# Greasy Patches Between Charges: Designing a Binder for Phosphopantetheine Adenylyltransferase

Some protein surfaces offer a binder one broad greasy patch. This one offers greasy patches threaded through charges of both signs. On the target, L73, L74, Y98, M102, M105 and L109 invite nonpolar side chains, while the acids D76, D95, E97 and E99 sit among the bases R88, R91 and R132. A polar stretch, S127 to S129, lies at one edge. A side chain that suits one neighbor may offend the next.

The target is phosphopantetheine adenylyltransferase from Alphaproteobacteria, an enzyme of coenzyme A synthesis. The binder is an 84-residue, three-helix miniprotein. Every structure and every verdict on binding here is computed by a model, not measured at the bench.

Target sequence: MKNSIGVFAGSFDPITFGHIDIIERCLTIVDTLVIAIGAQHSKAALFTPQERLDLIAETVKSDRLQLVTFDGLLVDEAKRLNANFLIRSIRNGQDFEYEKTMATMNKQLSGIETINLFANPQYSHISSSIVRQIAKMEGDISKFVPKNIVNSIKRKLN

Starting binder sequence: MTLEELERKIMSDVQNLQMEEDDLNPEDEADAKRQKKLRKEMRKHLKGLVKAFAAEYKAKGKGLSKRNRLVLFEARQLIKNLAQ

Predicted structure:
């Protein structure tokens, strides 16, 4: 494949070092990486979808990175983008069979392959949920997210 | 619902579960409890969808595709995996 396209979907509310690790590793594997954010707003969301896109663009600078919102099925969006792969992270062995089943279903139903990357162990404890929880308690989140994200969260909560 | 509609509903519901779980910290007690609740609710929901799929599959009779059989198999495996 001469110009491969991968799609990495998530909420990114906010983007974390765990996400950044996966993004950077994917950029060594595919020619273009599309970050796809579900457009559906949640009452619990810290940032709007557009705010999340802007923060990702500020955080990871690459001319091979594209950012979209999507509604509905990810496999339909991937097809619209002519993507070759979905990108998934596996954080632990308990998720392996679950991820295998999902990748198999997506390929069977849509023809799209999934690339599964094992999470870097040093980041496997990081999640957007824990970042939001710590930030709301006015705790230090600098070990989980880059400085610009720390500053953006502080502004959002004030 | 048609077989196609049921397939897409299964895909949509499972995608939503994946997105919910991706946001959670499995080492956090509250998030682990939320994950368990999400999986229990999804497992019950999927059993209903798989039952509907199997009924529609049988109603189509002879000539059903290899695709339909594989989807049913994988959906049943997912139900099993969500119980763990």
């Amino acid at each position: 494949m001469k110009n491969s396209i991968g799609v990495f979907a998530g909420s990114f509310d906010p983007i974390t070092f765990g996400h950044i690790d996966i993004i950077e590793r994917c950029l060594t594997i595919v020619d273009t990486l599309v970050i796809a954010i579900g457009a559906q707003h949640s009452k619990a969301a810290l940032f709007t979808p557009q705010e999340r896109l802007d923060l990702i663009a500020e955080t990871v600078k690459s001319d091979r990175l594209q950012l979209v919102t999507f509604d509905g099925l990810l496999v339909d969006e991937a097809k619209r983008l002519n993507a070759n792969f979905l990108i998934r992270s596996i954080r632990n062995g308990q998720d392996f069979e679950y991820e295998k089943t999902m990748a198999t279903m997506n390929k069977q139903l849509s023809g799209i392959e999934t690339i599964n990357l094992f999470a870097n162990p040093q980041y496997s404890h990081i999640s957007s949920s824990i970042v939001r929880q710590i930030a709301k308690m006015e705790g230090d989140i600098s070990k989980f997210v880059p400085k610009n994200i720390v500053n953006s969260i502080k502004r959002k909560l004030n | 619902m048609t077989l196609e509609e049921l397939e897409r509903k299964i895909m949509s519901d499972v995608q939503n579960l994946q997105m919910e779980e991706d946001d959670l910290n499995p080492e956090d007690e509250a998030d682990a409890k939320r994950q368990k609740k999400l999986r229990k609710e999804m497992r019950k929901h999927l059993k209903g969808l798989v039952k509907a799929f199997a009924a529609e599959y049988k109603a189509k009779g002879k000539g059903l595709s290899k695709r339909n059989r594989l989807v049913l198999f994988e959906a049943r495996q997912l139900i099993k995996n969500l119980a763990q």

The starting binder is the first template. Each mutant is compared with the current template and replaces it only if it is predicted to bind better.

## Helix 3 beside E97

The first mutation is N81->D, on the binder's helix 3. Against the template, its predicted binding is stronger, so D81 is carried forward. N81 hydrogen-bonds to the backbone of the target's E97 and to T101. D81 keeps the T101 bond and adds contact with Y98, but loses the bond to E97 and places an acid near that acid. On charge alone this looks unfavorable, so the contacts don't clearly explain the gain.

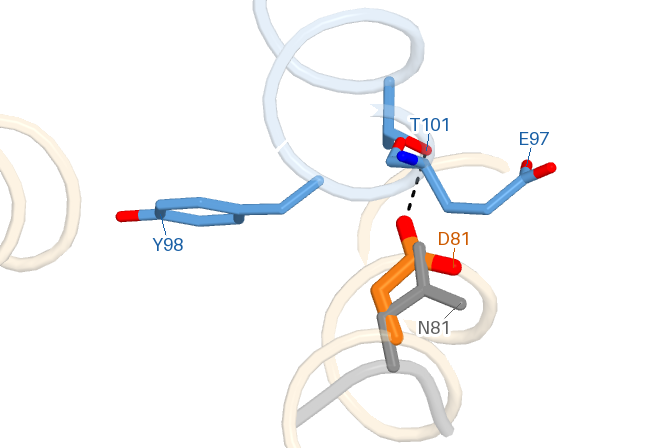
N81->D beside the target's E97, Y98 and T101, with the old side chain gray, the new one orange and the target blue. Each close-up shows one of several predicted models, with close polar atoms joined by dashes; some don't hold up in repeat predictions, and the text doesn't count them.

## Helix 1 and the loop that follows

The next mutant combines R8->E on helix 1, L24->T in the loop after it, and Q77->R on helix 3. Together these changes seem to hurt predicted binding, and the template stays. R8 pairs with the target's D76 and rests against L73; E8 only grazes L73. T24 keeps the backbone hydrogen bond to R91 that L24 makes, while R77 still touches T101 but sits near K100, another positive charge. Losing the R8 salt bridge is a plausible cost, though the three mutations can't be separated.

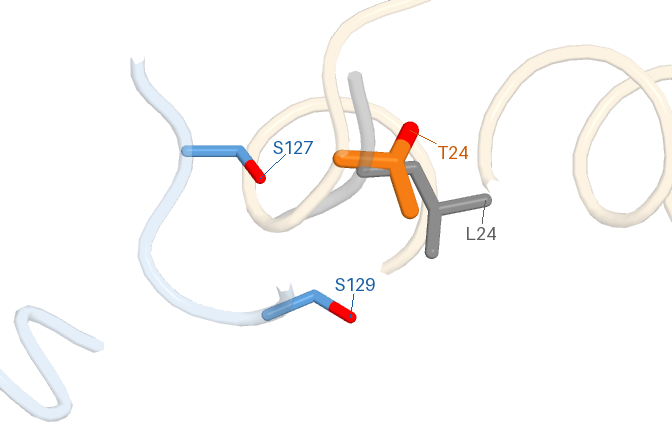
L24->T in the binder's loop, near the target's S127 and S129.

Another triple mutant carries Q18->F on helix 1, L24->K in the loop and L70->I on helix 3. Its predicted binding parallels the template's, so none of the three is kept. Q18 touches the target's R88, Y98 and M102 and hydrogen-bonds to E99. F18 keeps R88 and M102 but loses the other two partners. K24's backbone bonds to S127 instead of R91, and I70 holds on to Q108 but not L109. New contacts from I10 and M11 may offset these losses, but that is only an inference.

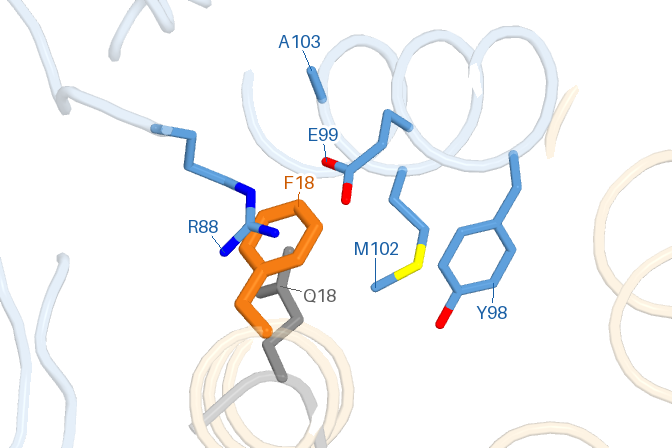
Q18->F near the target's R88, Y98, E99, M102 and A103.

## Helix 3 beside M105

E74->F replaces an acid with an aromatic ring on helix 3. After this mutation, the binder is predicted to show a gain in affinity over the template, and F74 joins D81 in the new one. E74 touches only the target's M105, whereas F74 reaches T104, M105 and Q108. The likely reason is that a large nonpolar ring suits M105 better than a charged side chain does. The gain comes even though M11, on helix 1, loses its contact with L109.

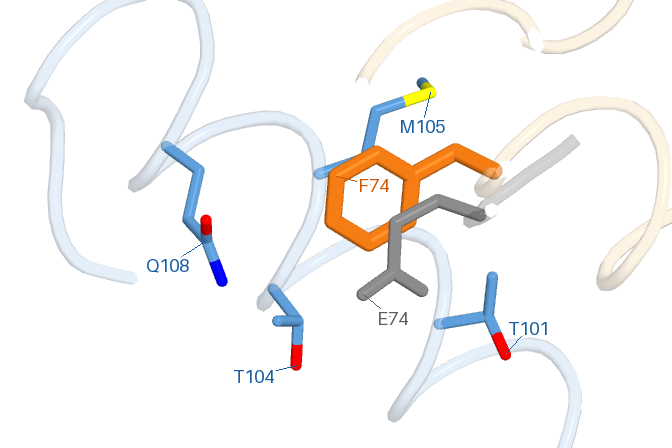
E74->F against the target's T101, T104, M105 and Q108.

## Helix 1 between Y98 and the arginines

The next mutant carries L17->E and D22->P on helix 1 and R39->I on helix 2. Its bond with the target is predicted to be far weaker than the template's, and all three mutations are dropped. In the template, L17 packs against the target's Y98, D22 pairs with R88 and R39 pairs with D95. The model finds no reliable placement for the mutant, so its new contacts can't be read. Proline often disrupts helices, and the other two mutations remove a greasy contact and a charge pair, but no single one can be blamed.

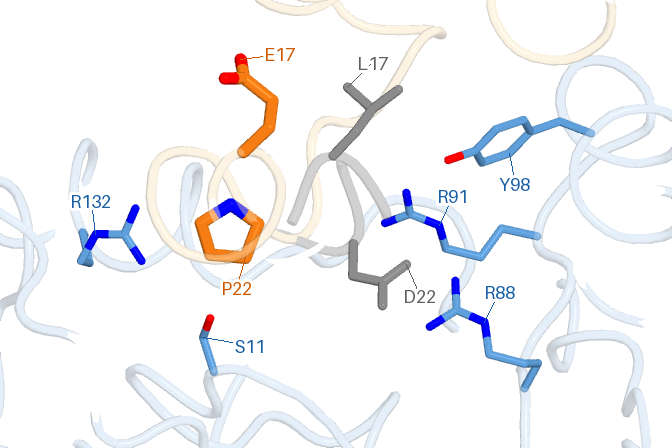
L17->E and D22->P, laid onto the earlier design's pose, near the target's S11, R88, R91, Y98 and R132.

Q18->R, alone on helix 1, comes next. Against the template, its predicted binding is equivalent, so Q18 stays. Q18 hydrogen-bonds to the target's E99 and touches Y98 and M102. R18 turns the E99 contact into a salt bridge and keeps Y98, but loses M102 and lies near the positive R88. Attraction to E99 and repulsion from R88 may roughly cancel.

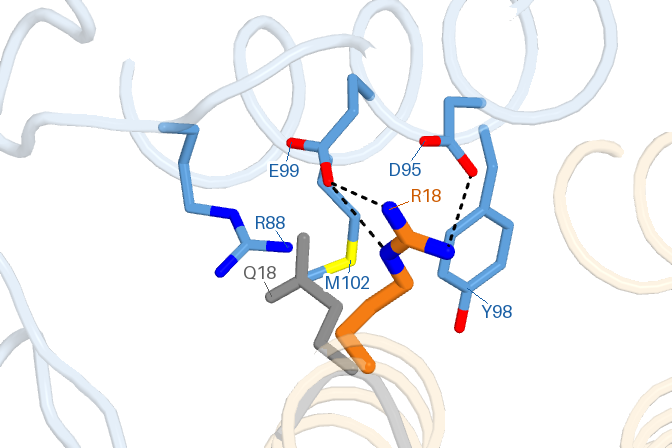
Q18->R among the target's R88, D95, Y98, E99 and M102.

## The loop and the start of helix 2

D28->Y puts an aromatic side chain in the loop between helices 1 and 2. The change seems to do nothing for predicted binding, and D28 remains. D28 rests on the target's I130; Y28 does too, and adds a hydrogen bond to the backbone of H125. Meanwhile, nearby N25 loses its own contact with I130, which may offset the new bond.

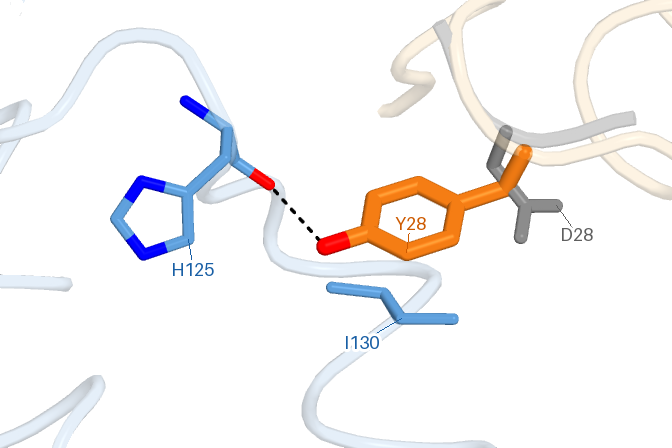
D28->Y beside the target's H125 and I130.

At the start of helix 2, D31->R reverses a charge. The mutant's predicted binding underperforms the template's, so D31 is kept. D31 hydrogen-bonds to the target's S129, but R31 has no lasting partner. The binder also shifts: several helix 1 residues move onto L109, while L17 and Q18 lose Y98. The lost S129 bond is one likely contributor.

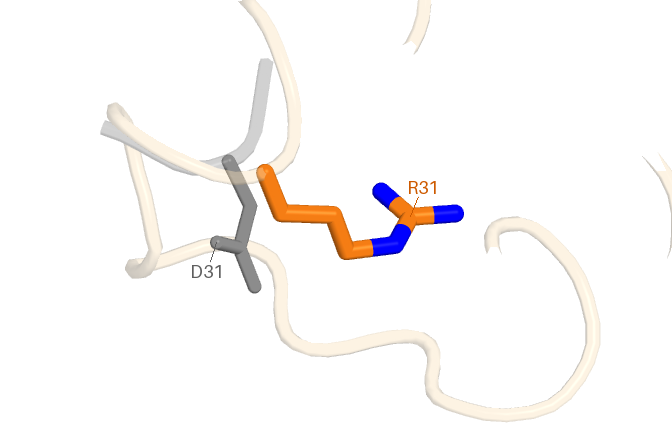
D31->R, with the old binder laid onto the new pose and no target residue close enough to draw.

D31->K tests the other long, basic side chain at the same site. After this mutation, the binder is predicted to show a loss in affinity relative to the template, which again keeps D31. K31 only brushes S129 and makes no hydrogen bond to it. Helix 1 again gains contacts with L109 while Q18 loses Y98 and M102. As with arginine, a basic side chain seems a poor substitute for the acid here.

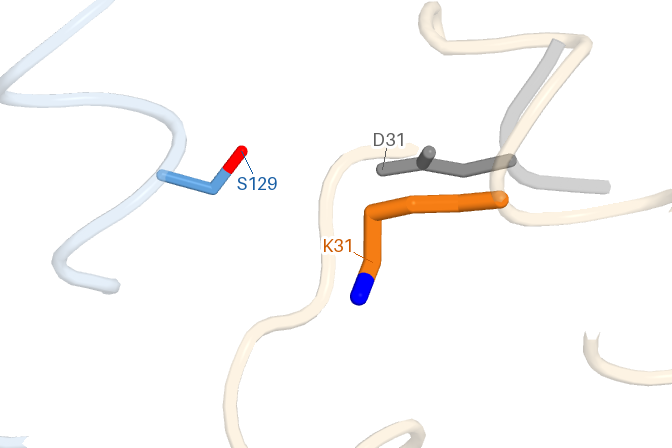
D31->K near the target's S129, with the old binder laid onto the new pose.

## The middle of helix 1 and its neighbor on helix 2

V14->W places a much larger side chain on helix 1. Its bond with the target is predicted to be weaker than the template's, and V14 stays. V14 packs on the target's M102, and its backbone bonds to Y98. W14 touches both residues through packing, but the backbone bond disappears, and L17, Q18 and L78 all lose Y98. The bulky ring probably crowds out contacts that smaller neighbors were making.

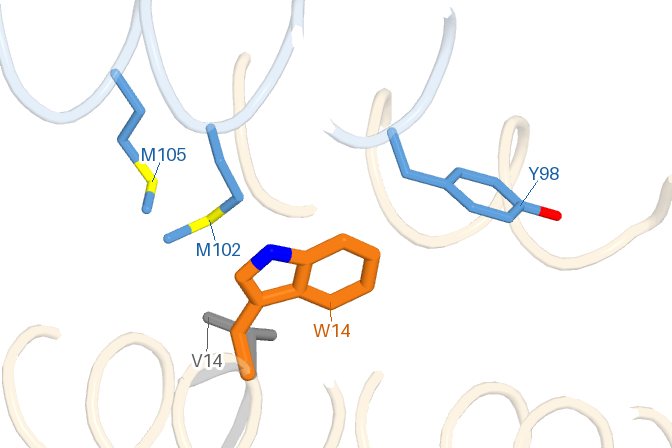
V14->W against the target's Y98, M102 and M105.

R39->L removes a positive charge from helix 2. Against the template, its predicted binding is weaker, so R39 is retained. R39 forms a salt bridge with the target's D95, while L39 finds no steady contact. A nonpolar side chain is probably a poor match for a site beside an acid.

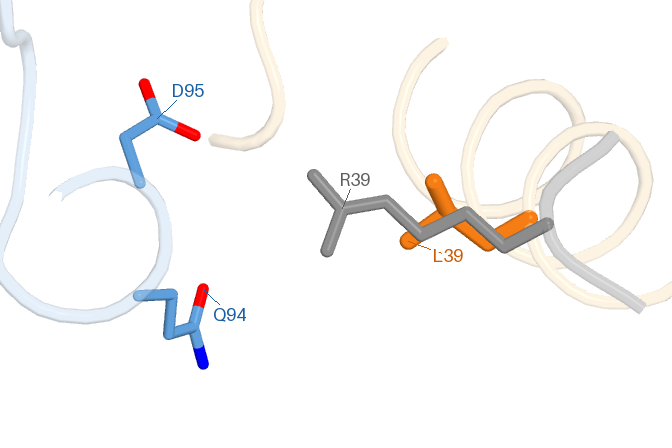
R39->L near the target's Q94 and D95.

E21->D, back on helix 1, shortens an acid without changing its charge. The change seems to do nothing for predicted binding, so E21 stays. Both residues make a backbone hydrogen bond to the target's R91 and sit near the like-charged D95. D21 adds a salt bridge with R91, but Q18 loses its hydrogen bond to E99, a possible offset.

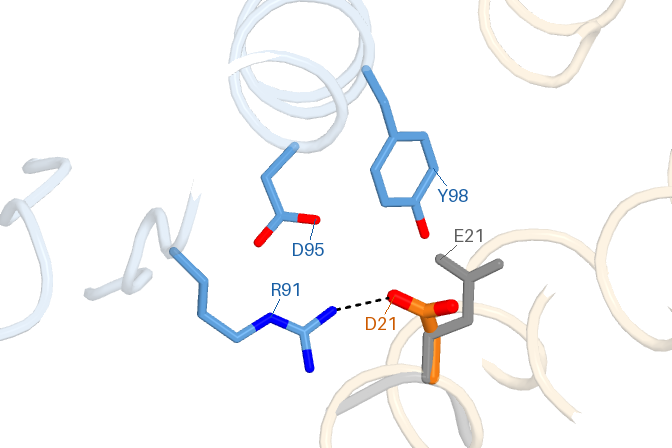
E21->D near the target's R91, D95 and Y98.

## The loop and both faces of helix 1

D28->W tries a larger aromatic in the loop. The mutant's predicted binding parallels the template's, and D28 is kept. W28 retains contact with the target's I130, reaches F144 and hydrogen-bonds to the backbone of H125. Yet V14 and L17 lose contacts with Y98. As with tyrosine, extra aromatic contact here brings no predicted benefit.

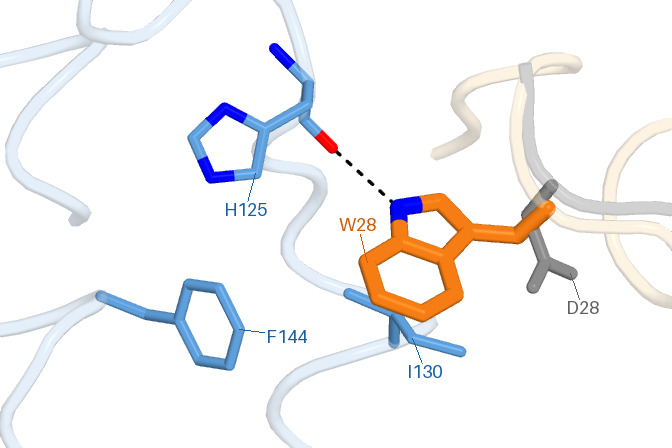
D28->W beside the target's H125, I130 and F144.

M19->L exchanges one nonpolar side chain for another on helix 1. After it, the binder is predicted to show parity in affinity with the template, which keeps M19. Both versions pack on the target's A9, so the similar result fits their similar chemistry.

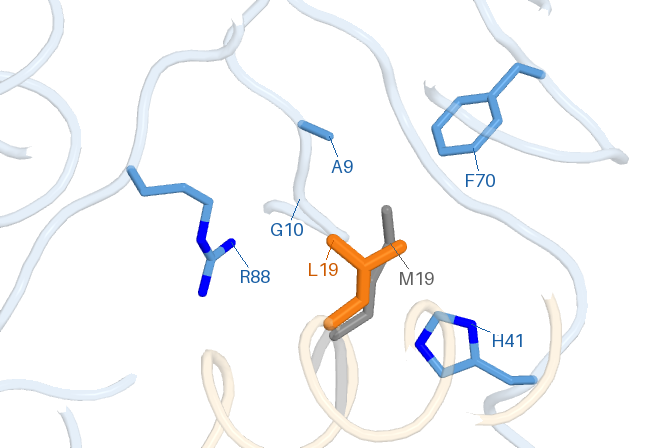
M19->L near the target's A9, G10, H41, F70 and R88.

R39->T returns to helix 2 with a small polar side chain. Its bond with the target is predicted to be as strong as the template's, but no stronger, so R39 remains. T39 loses the D95 salt bridge just as L39 does, so that loss alone can't explain leucine's weaker result. Polarity may be what makes threonine tolerable.

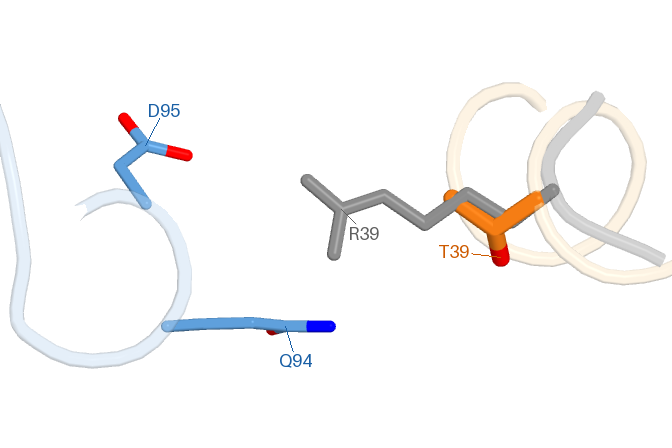
R39->T near the target's Q94 and D95.

The next mutant makes three changes on helix 1: N16->F, Q18->R and E21->Y. Against the template, its predicted binding is stronger, and all three are carried forward. F16 packs on the target's Q40, which N16 only grazes. R18 pairs with D95 and keeps Y98, though it gives up E99 and sits near R88 and R91. Y21 lightly touches R91, Q94 and D95 but loses E21's backbone bond to R91, while D22 gains a salt bridge there. Since Q18->R alone is neutral, the gain seems to need one or both partners, but which one remains unresolved.

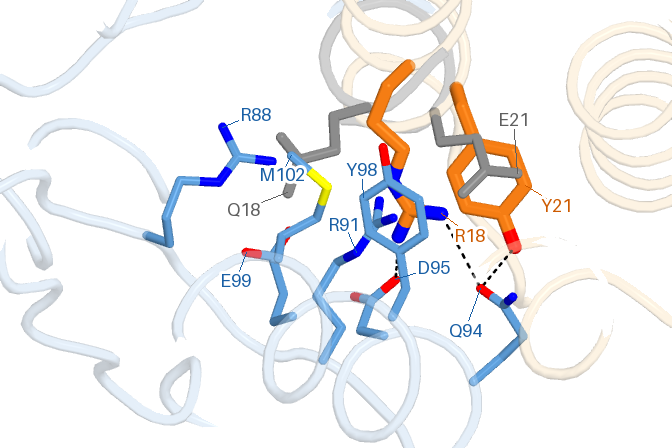
Q18->R and E21->Y among the target's R88, R91, Q94, D95, Y98, E99 and M102.

N25->R swaps a small polar loop residue for a long basic one. The change seems to do nothing for predicted binding, and N25 stays. N25 hydrogen-bonds to the backbone of the target's H125 and touches I130. R25 spreads across H125, I126, S127 and I130 but loses that bond. D23 gains contacts with S127 and S128, while E27 and D31 lose hydrogen bonds to S124 and S129, so the changes may balance.

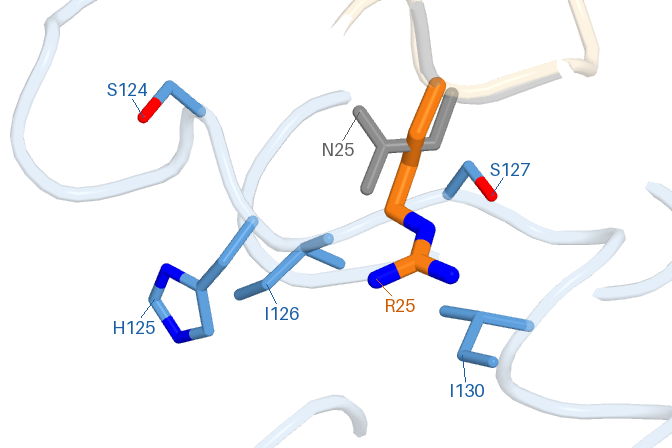
N25->R along the target's S124, H125, I126, S127 and I130.

## What this target wants from a binder

The overall best is the mutant carrying N16->F, Q18->R, E21->Y, E74->F and N81->D, and it is predicted to bind far better than the starting binder.

Final binder sequence: MTLEELERKIMSDVQFLRMEYDDLNPEDEADAKRQKKLRKEMRKHLKGLVKAFAAEYKAKGKGLSKRNRLVLFFARQLIKDLAQ

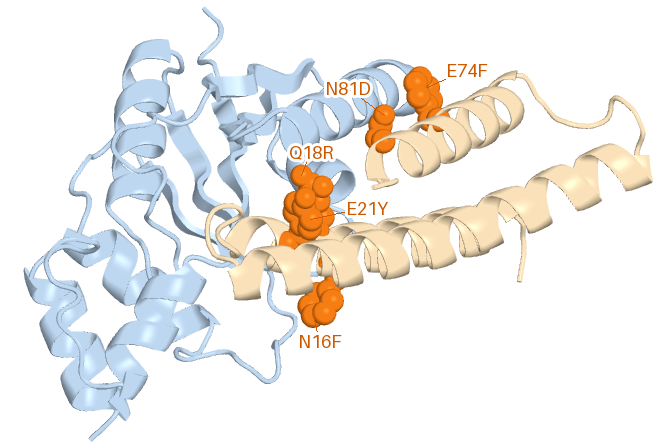
The whole final complex, with the target pale blue, the binder pale orange and the side chains changed from the start shown as orange spheres.

On helix 3, the predictions favor a large nonpolar side chain at position 74, beside the target's T104, M105 and Q108. They also favor aspartate at 81, despite the nearby E97. L78 and L82 supply further greasy contact around Y98, though neither was varied.

On helix 1, the predictions favor a modest nonpolar residue at 14 rather than tryptophan, and accept methionine or leucine at 19. The F16, R18 and Y21 set is favored as a group; arginine at 18 earns nothing alone. A base at 8 can pair with D76, and an acid at 22 with R88 and R91. Replacing either coincided with a loss, but only alongside other mutations.

At the start of helix 2, the model prefers an acid at 31, facing S129, over arginine or lysine. Position 39 accepts arginine or threonine but not leucine, and isoleucine there appeared only in a mutant that failed badly as a whole. The loop is more forgiving: 28 tolerates aspartate, tyrosine or tryptophan, and 25 tolerates asparagine or arginine.

The broader lesson is to put greasy bulk where the target is greasy, match charges where a partner is within reach, and be wary of new contacts that cost old ones. These are the model's preferences, and whether any of these designs truly binds is still unknown.